The target is a phasin domain-containing protein from Rhodospirillaceae.

Target sequence: MTVQNFDQIVAFSKENVEALVKSGSLAVKGLEELTKAYTTLANQSIEQTSSAVKALTSAKNPGEFQSIYGDLAKSNFEALFSESRKIQELANSVVTSSFAPLNARVQALSGIFKAA

Starting binder sequence: NPKEEEIKEALLELAEELIKPMKEILKPVLKSGPPFGSQSIVVIINALKFYVLQTVYYKYKYLVKKAKN

Folding the sequences together gives this model.
């Protein structure tokens, strides 16, 4: 151990504990944002499904029904990719934000090794 | 056309029957831990949307065929 003073070890450990607490706080806030995003997506999807059925019932003949169904199926398939990307980006942001204080402590540890 | 209105009403009733359980399926999935299941939730939501649309589509084709007889 390159740190030779007990007070320096205690201060270093205290900073690590503070980083863990901050990381946990950011993780809780990030999970709340993800839960809100999922809830919003679920509610929007229910409304979109109801609206899609109403659009199908407005068809005047089987050809128009088939055309509307095809458009809705295509839109639903495209939404799968868009929604998947948006949720993945939010999840990655939560992970990155919650680990940032811990990464700073890892870099501080590396600096101690190099200074020795 | 009274046949068309009967078909529309039947499709709307079927949609209500399918959307209600969709809400109940989504409740526990939303509670179970979003960070590690985020893609599963999106897939489940979209699978339910396709299921409703496909079920309504087949019901429509059946009802139209039956109305011709």
């Amino acid at each position: 151990m390159t740190v030779q003073n007990f007070d320096q070890i205690v201060a270093f450990s205290k900073e690590n504990v503070e980083a863990l607490v901050k990381s946990g706080s950011l993780a809780v806030k990030g999970l709340e944002e993800l839960t809100k995003a999922y809830t919003t997506l679920a509610n929007q999807s229910i409304e979109q499904t109801s609206s899609a059925v109403k659009a199908l019932t407005s068809a005047k003949n089987p050809g128009e029904f088939q055309s509307i169904y095809g458009d809705l199926a295509k839109s639903n398939f495209e939404a799968l990719f868009s929604e998947s990307r948006k949720i993945q980006e939010l999840a990655n942001s939560v992970v990155t934000s919650s680990f940032a204080p811990l990464n700073a402590r890892v870099q501080a540890l590396s600096g101690i090794f190099k200074a020795a | 056309n009274p046949k068309e209105e009967e078909i529309k009403e039947a499709l709307l009733e079927l949609a209500e029957e399918l959307i209600k359980p969709m809400k109940e399926i989504l409740k526990p999935v939303l509670k179970s831990g979003p960070p590690f299941g985020s893609q599963s939730i999106v897939v489940i939501i979209n699978a339910l949307k396709f299921y409703v649309l496909q079920t309504v589509y087949y019901k429509y084709k059946y009802l139209v065929k039956k109305a011709k007889n």

All structures and binding outcomes described here are computational predictions, and none has been measured.

The first mutant combined I19->L, P35->D and G37->A, and it ranked lower than the starting design, which remained the baseline. Binder I19 had rested against target T49 and S50, whereas P35 had no consistent partner and G37 only grazed target Y38. The mutant could not be placed reliably on the target, so its contacts could not show which substitution was responsible.

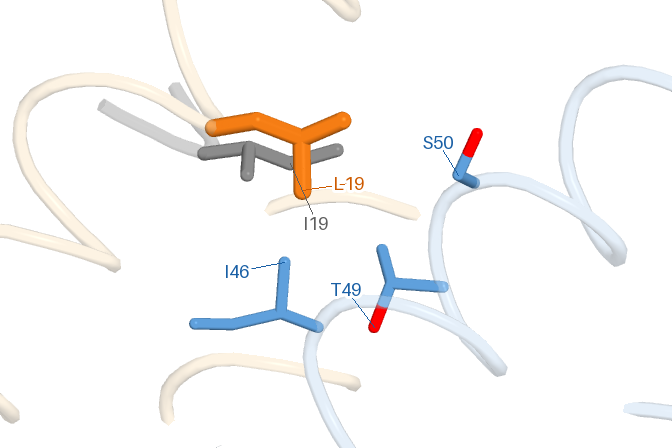
I19->L beside target I46, T49 and S50, with the old side chain in gray, the new one in orange and target residues in blue. In every panel, a dashed line is a polar contact in that particular model; a bond that most other predictions lack is treated as absent in the text.

V56->L, in the binder's second helix, ranked higher and became the baseline. Like the valine, the leucine only brushed target V53, L56 and F65. Nearby, however, binder L53 gained packing against target Y69 and L72, while binder I19 lost touch with target S50. The longer side chain may have helped indirectly, by changing how the helix settled.

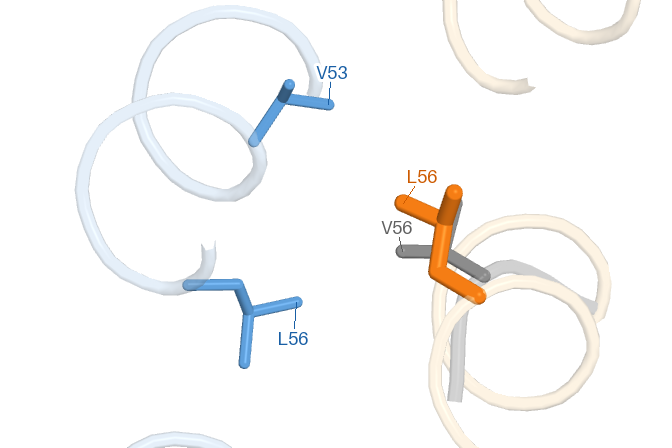
V56->L with target V53 and L56.

A mutant carrying L12->H, Q39->Y, V42->S and N46->F ranked far lower and was dropped. In the baseline, binder L12 lay against target T57, and Q39 hydrogen-bonded to the backbone of target S84. Binder V42 touched target L41, E83 and S84, while N46 packed against target L80 and bonded to E83. With all of these altered and no dependable model of the complex, the loss could not be traced to any one substitution.

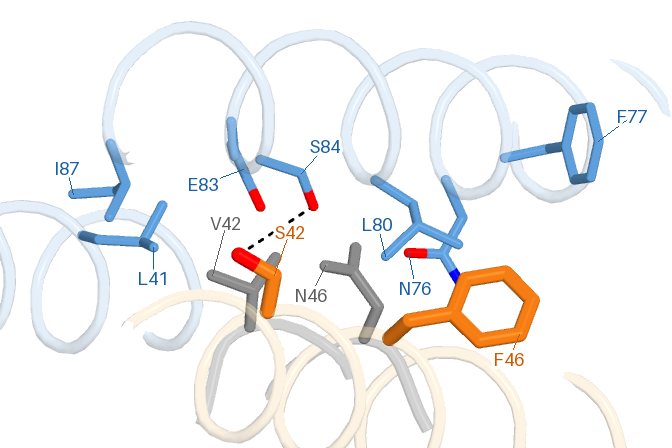
V42->S and N46->F amid target L41, N76, F77, L80, E83, S84 and I87.

Pairing F50->M with Y57->R gave a higher rank, and both were kept. Binder F50 had contacted target A73, N76 and F77, and the flexible methionine lay toward Y69 and A73 instead. Arginine at binder position 57 preserved the tyrosine's packing against target F65 and Y69, as its long aliphatic stem allows, though it lacked the hydrogen bond to Q66 in this model. Binder Y60 also gained a bond to the backbone of target N61. The pair may have seated this end of the helix better.

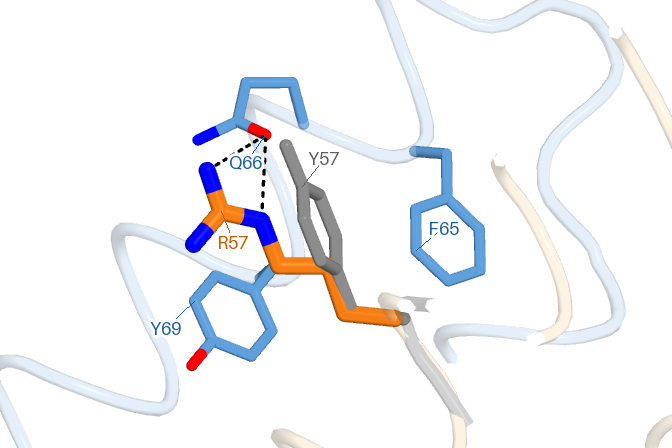
Y57->R alongside target F65, Q66 and Y69.

With V29->I and K49->L, the design ranked far lower, and the baseline stood. Binder K49 had hydrogen-bonded to target Q48 and N76, whereas leucine could only pack, against T49 and N76. The isoleucine at binder position 29 kept target Y38 but lost A42, and binder N46 lost its bond to target E83. Removing a hydrogen-bonding group from a polar patch was a plausible cause, although it was not tested separately.

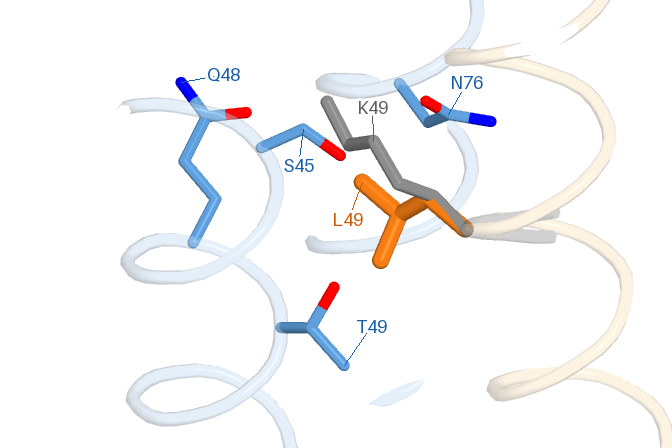
K49->L among target S45, Q48, T49 and N76.

K23->E, in the binder's first helix, ranked lower and was not kept. Both side chains leaned on target I46, and binder L26 even gained a contact with target A42. The contacts did not explain the drop, though the charge reversal may have mattered.

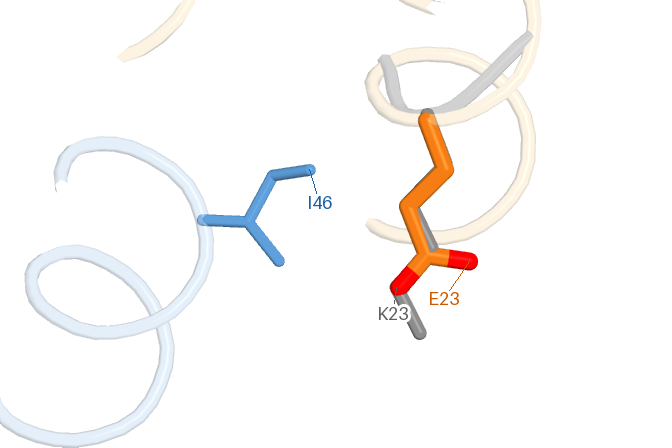
K23->E next to target I46.

The single substitution I19->K also ranked below the baseline. The lysine traded packing against target T49 for a hydrogen bond to S50, and binder L26 came away from target I46. The new bond apparently did not repay the loss of a branched, nonpolar side chain between the helices.

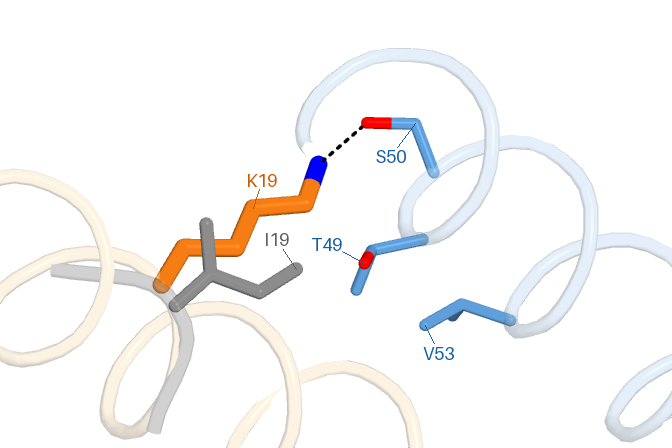
I19->K near target T49, S50 and V53.

M22->E, L30->V, S38->P and K49->Q together ranked higher and formed the new baseline. Where binder M22 had merely packed against target S45 and T49, glutamate hydrogen-bonded to both of these hydroxyl-bearing residues. Binder Q49 bonded to target Q48 and to the side chain and backbone of S45, so this position stayed polar while giving up its charge.

Farther along, binder V30 touched target Y38 and T39, where the leucine had reached A42, N43 and I46. Binder P38 replaced the serine's backbone bond to target Y38 with packing against Y38, I87 and A91, and proline is generally well suited to the start of a helix. Polar groups thus met polar partners and the proline met a largely nonpolar surface, but the gain belonged to the set as a whole.

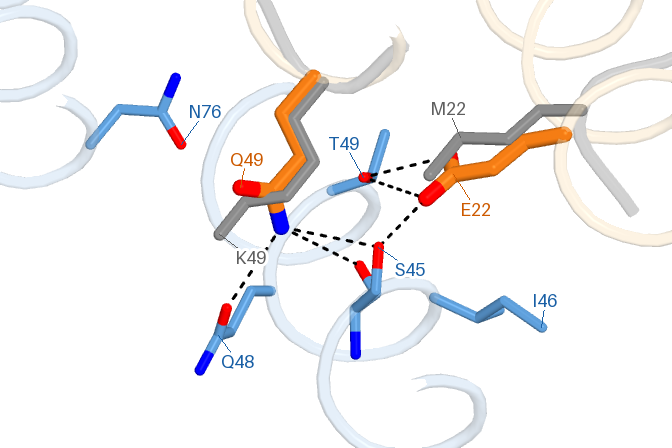
K49->Q and M22->E facing target S45, I46, Q48, T49 and N76.

The rank rose again with P35->E, V42->A and N46->F, all of which were carried forward. Binder N46 had been hydrogen-bonding to target N76 and touching L80, and the phenylalanine instead spread across the hydrophobic patch of A73, F77 and L80. A helical turn away, binder A42 kept only target L80 of the valine's partners, perhaps leaving room for the ring. Binder E35, like the proline, had no lasting contact. Since N46->F had also been in an earlier mutant that ranked far lower, its value may have depended on its neighbors.

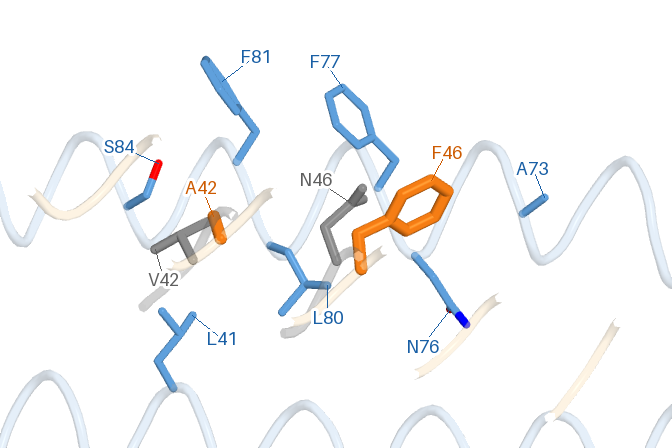
V42->A and N46->F with target L41, A73, N76, F77, L80, F81 and S84.

Combining L12->Q, P38->E, L53->I and Y60->E produced a far lower rank, leaving the baseline unchanged. Binder L12 had packed against target T57, P38 against target Y38, S84, I87 and Q88, and L53 against target A52 and Y69. Binder Y60 had covered target P62 and F65 while bonding to the backbone of N61. No credible bound arrangement emerged, possibly because polar or charged groups had replaced packing residues at both ends of the interface.

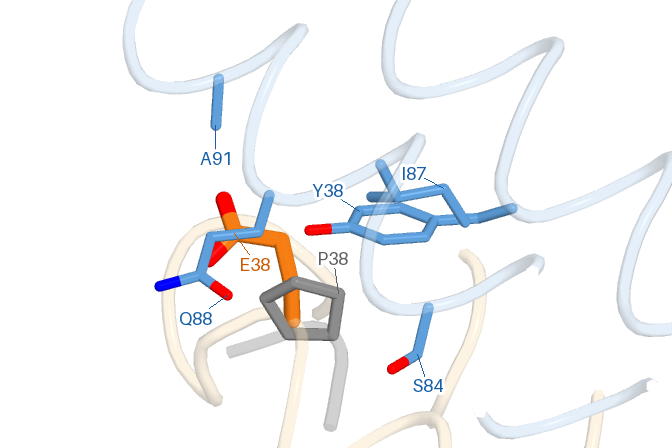
P38->E near target Y38, S84, I87, Q88 and A91.

A15->G, G37->D and T55->S ranked higher as a group and were adopted. Binder G15 retained little of the alanine's contact with target V53, binder D37 only skimmed target Y38 as the glycine had, and position 55 stayed off the interface. The gains lay elsewhere: binder I19 recovered target S50, binder V30 recovered target T39, and the backbone of binder F36 bonded to target Y38. A small adjustment of the helices and loop seemed likelier than any direct side-chain effect.

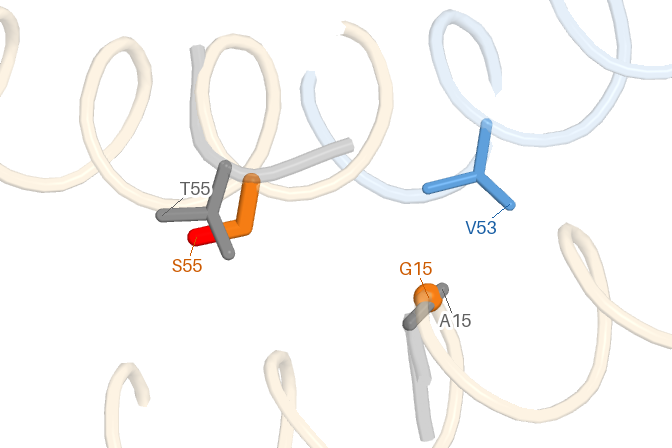
A15->G and T55->S, shown with target V53.

Q54->E with K68->N left the rank essentially unchanged, and neither was retained. Glutamate at binder position 54 kept the glutamine's hydrogen bond to target Y69 but lost the packing against it. Binder position 68 had no regular target contact in either form.

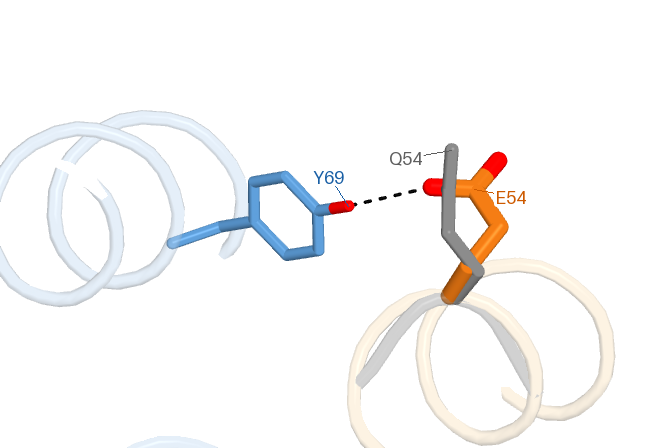
Q54->E beside target Y69.

The mutant with E22->R, L56->H and Y60->A ranked far below the baseline and was discarded. Binder E22 had bonded to target S45 and T49, binder L56 had come to rest on target V53, and binder Y60 had lain over target N61, P62 and F65. The prediction settled on no convincing complex. Reversing a charge, putting a polar ring against valine and removing an aromatic side chain could each have contributed.

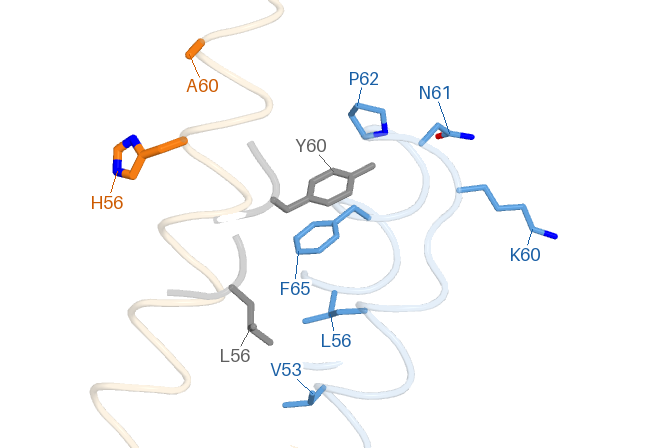
Y60->A and L56->H, laid onto the earlier design's pose, with target V53, L56, K60, N61, P62 and F65.

F46->L alone ranked far lower, so the phenylalanine stayed. Its ring had spanned target A73, F77 and L80, whereas leucine reached only F77. Binder G33 and P38 also lost their contacts with target Y38, and binder Q39 lost target F81. Hydrophobicity alone seemed insufficient here, and the breadth of the ring probably steadied this whole end of the interface.

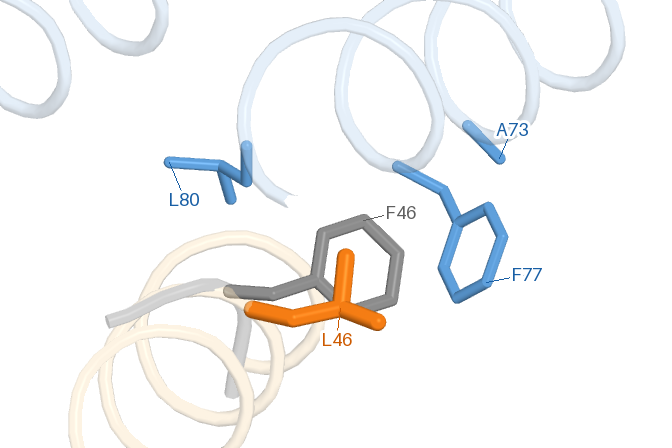
F46->L against target A73, F77 and L80.

Tried by itself, Q54->E ranked about level with the baseline and was not adopted. This time the glutamate both bonded to and packed against target Y69, although binder R57 lost a hydrogen bond it had by then formed with target Q66. Either an amide or a carboxylate apparently served as a partner for the tyrosine.

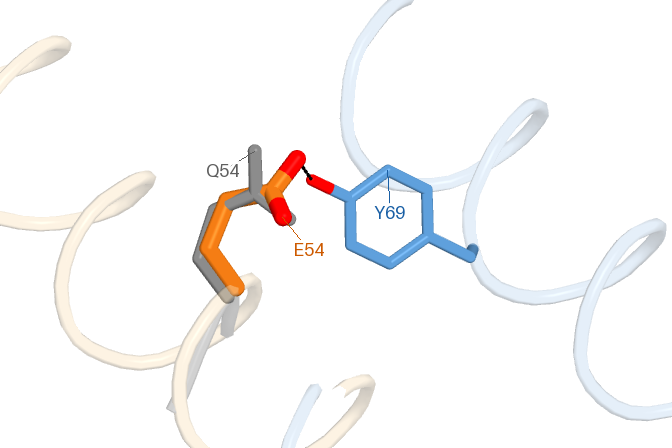
The lone Q54->E substitution with target Y69.

When E6->K and P34->F accompanied Q54->E, the design ranked lower and the baseline held. Binder position 6 stayed clear of the target, and E54 still bonded to target Y69. Binder F34 reached target L31, L34 and T35 but gave up the proline's contact with Y38. Binder F36 lost its backbone bond to that same tyrosine, binder V30 lost target T39, and binder R57 again lost target Q66. Because Q54->E had been neutral alone, disturbance of the turn around target Y38 was the likeliest explanation, though E6->K could not be excluded.

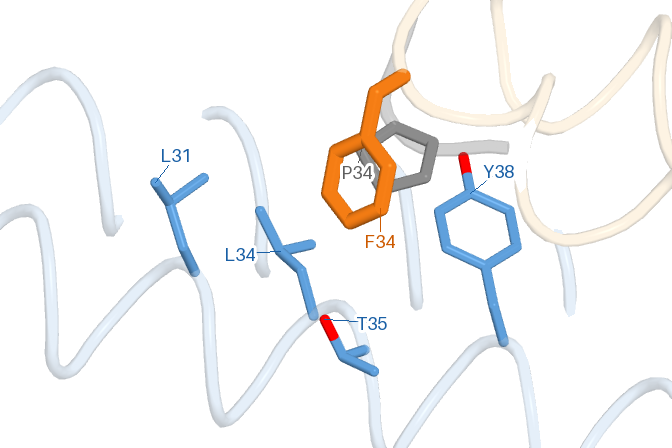
P34->F with target L31, L34, T35 and Y38.

The best design overall was therefore the baseline established by A15->G, G37->D and T55->S. It also carried M22->E, L30->V, P35->E, S38->P, V42->A, N46->F, K49->Q, F50->M, V56->L and Y57->R. It ranked far higher than the start, and its interface was predicted with confidence.

Final binder sequence: NPKEEEIKEALLELGEELIKPEKEILKPVVKSGPEFDPQSIAVIIFALQMYVLQSLRYKYKYLVKKAKN

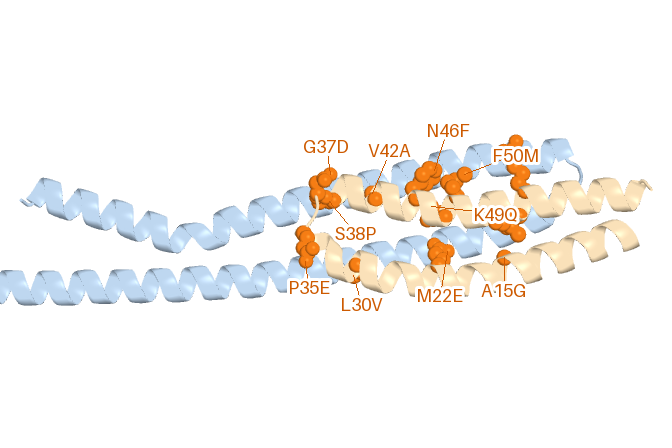
The whole final complex, with the target in pale blue, the binder in pale orange and the side chains that differ from the start as orange spheres.

Taken together, the predictions favored a binder that matched alternating nonpolar and polar patches along the target's helices. Single substitutions gave the clearest preferences: phenylalanine over leucine at binder position 46, against target A73, F77 and L80; isoleucine over lysine at 19, against target T49 and S50; lysine over glutamate at 23, beside target I46; and leucine over valine at 56, near target V53. Binder position 54 accepted glutamine or glutamate against target Y69.

Combined substitutions suggested, less firmly, a preference for hydrogen-bonding side chains at binder positions 22 and 49, facing target S45, Q48 and T49, and for a small residue at 42. The favored models wrapped target Y38 with binder V30, P34, P38 and the turn's backbone. Toward the other end, they laid binder M50, L53, R57 and Y60 along target A73, Y69, F65 and P62, with binder L12 on target T57. The changes to avoid, on these predictions, were shrinking binder F46, making position 49 nonpolar, putting a bulky ring at 34, and replacing packing residues at 12, 19, 56 or 60 with polar or much smaller ones.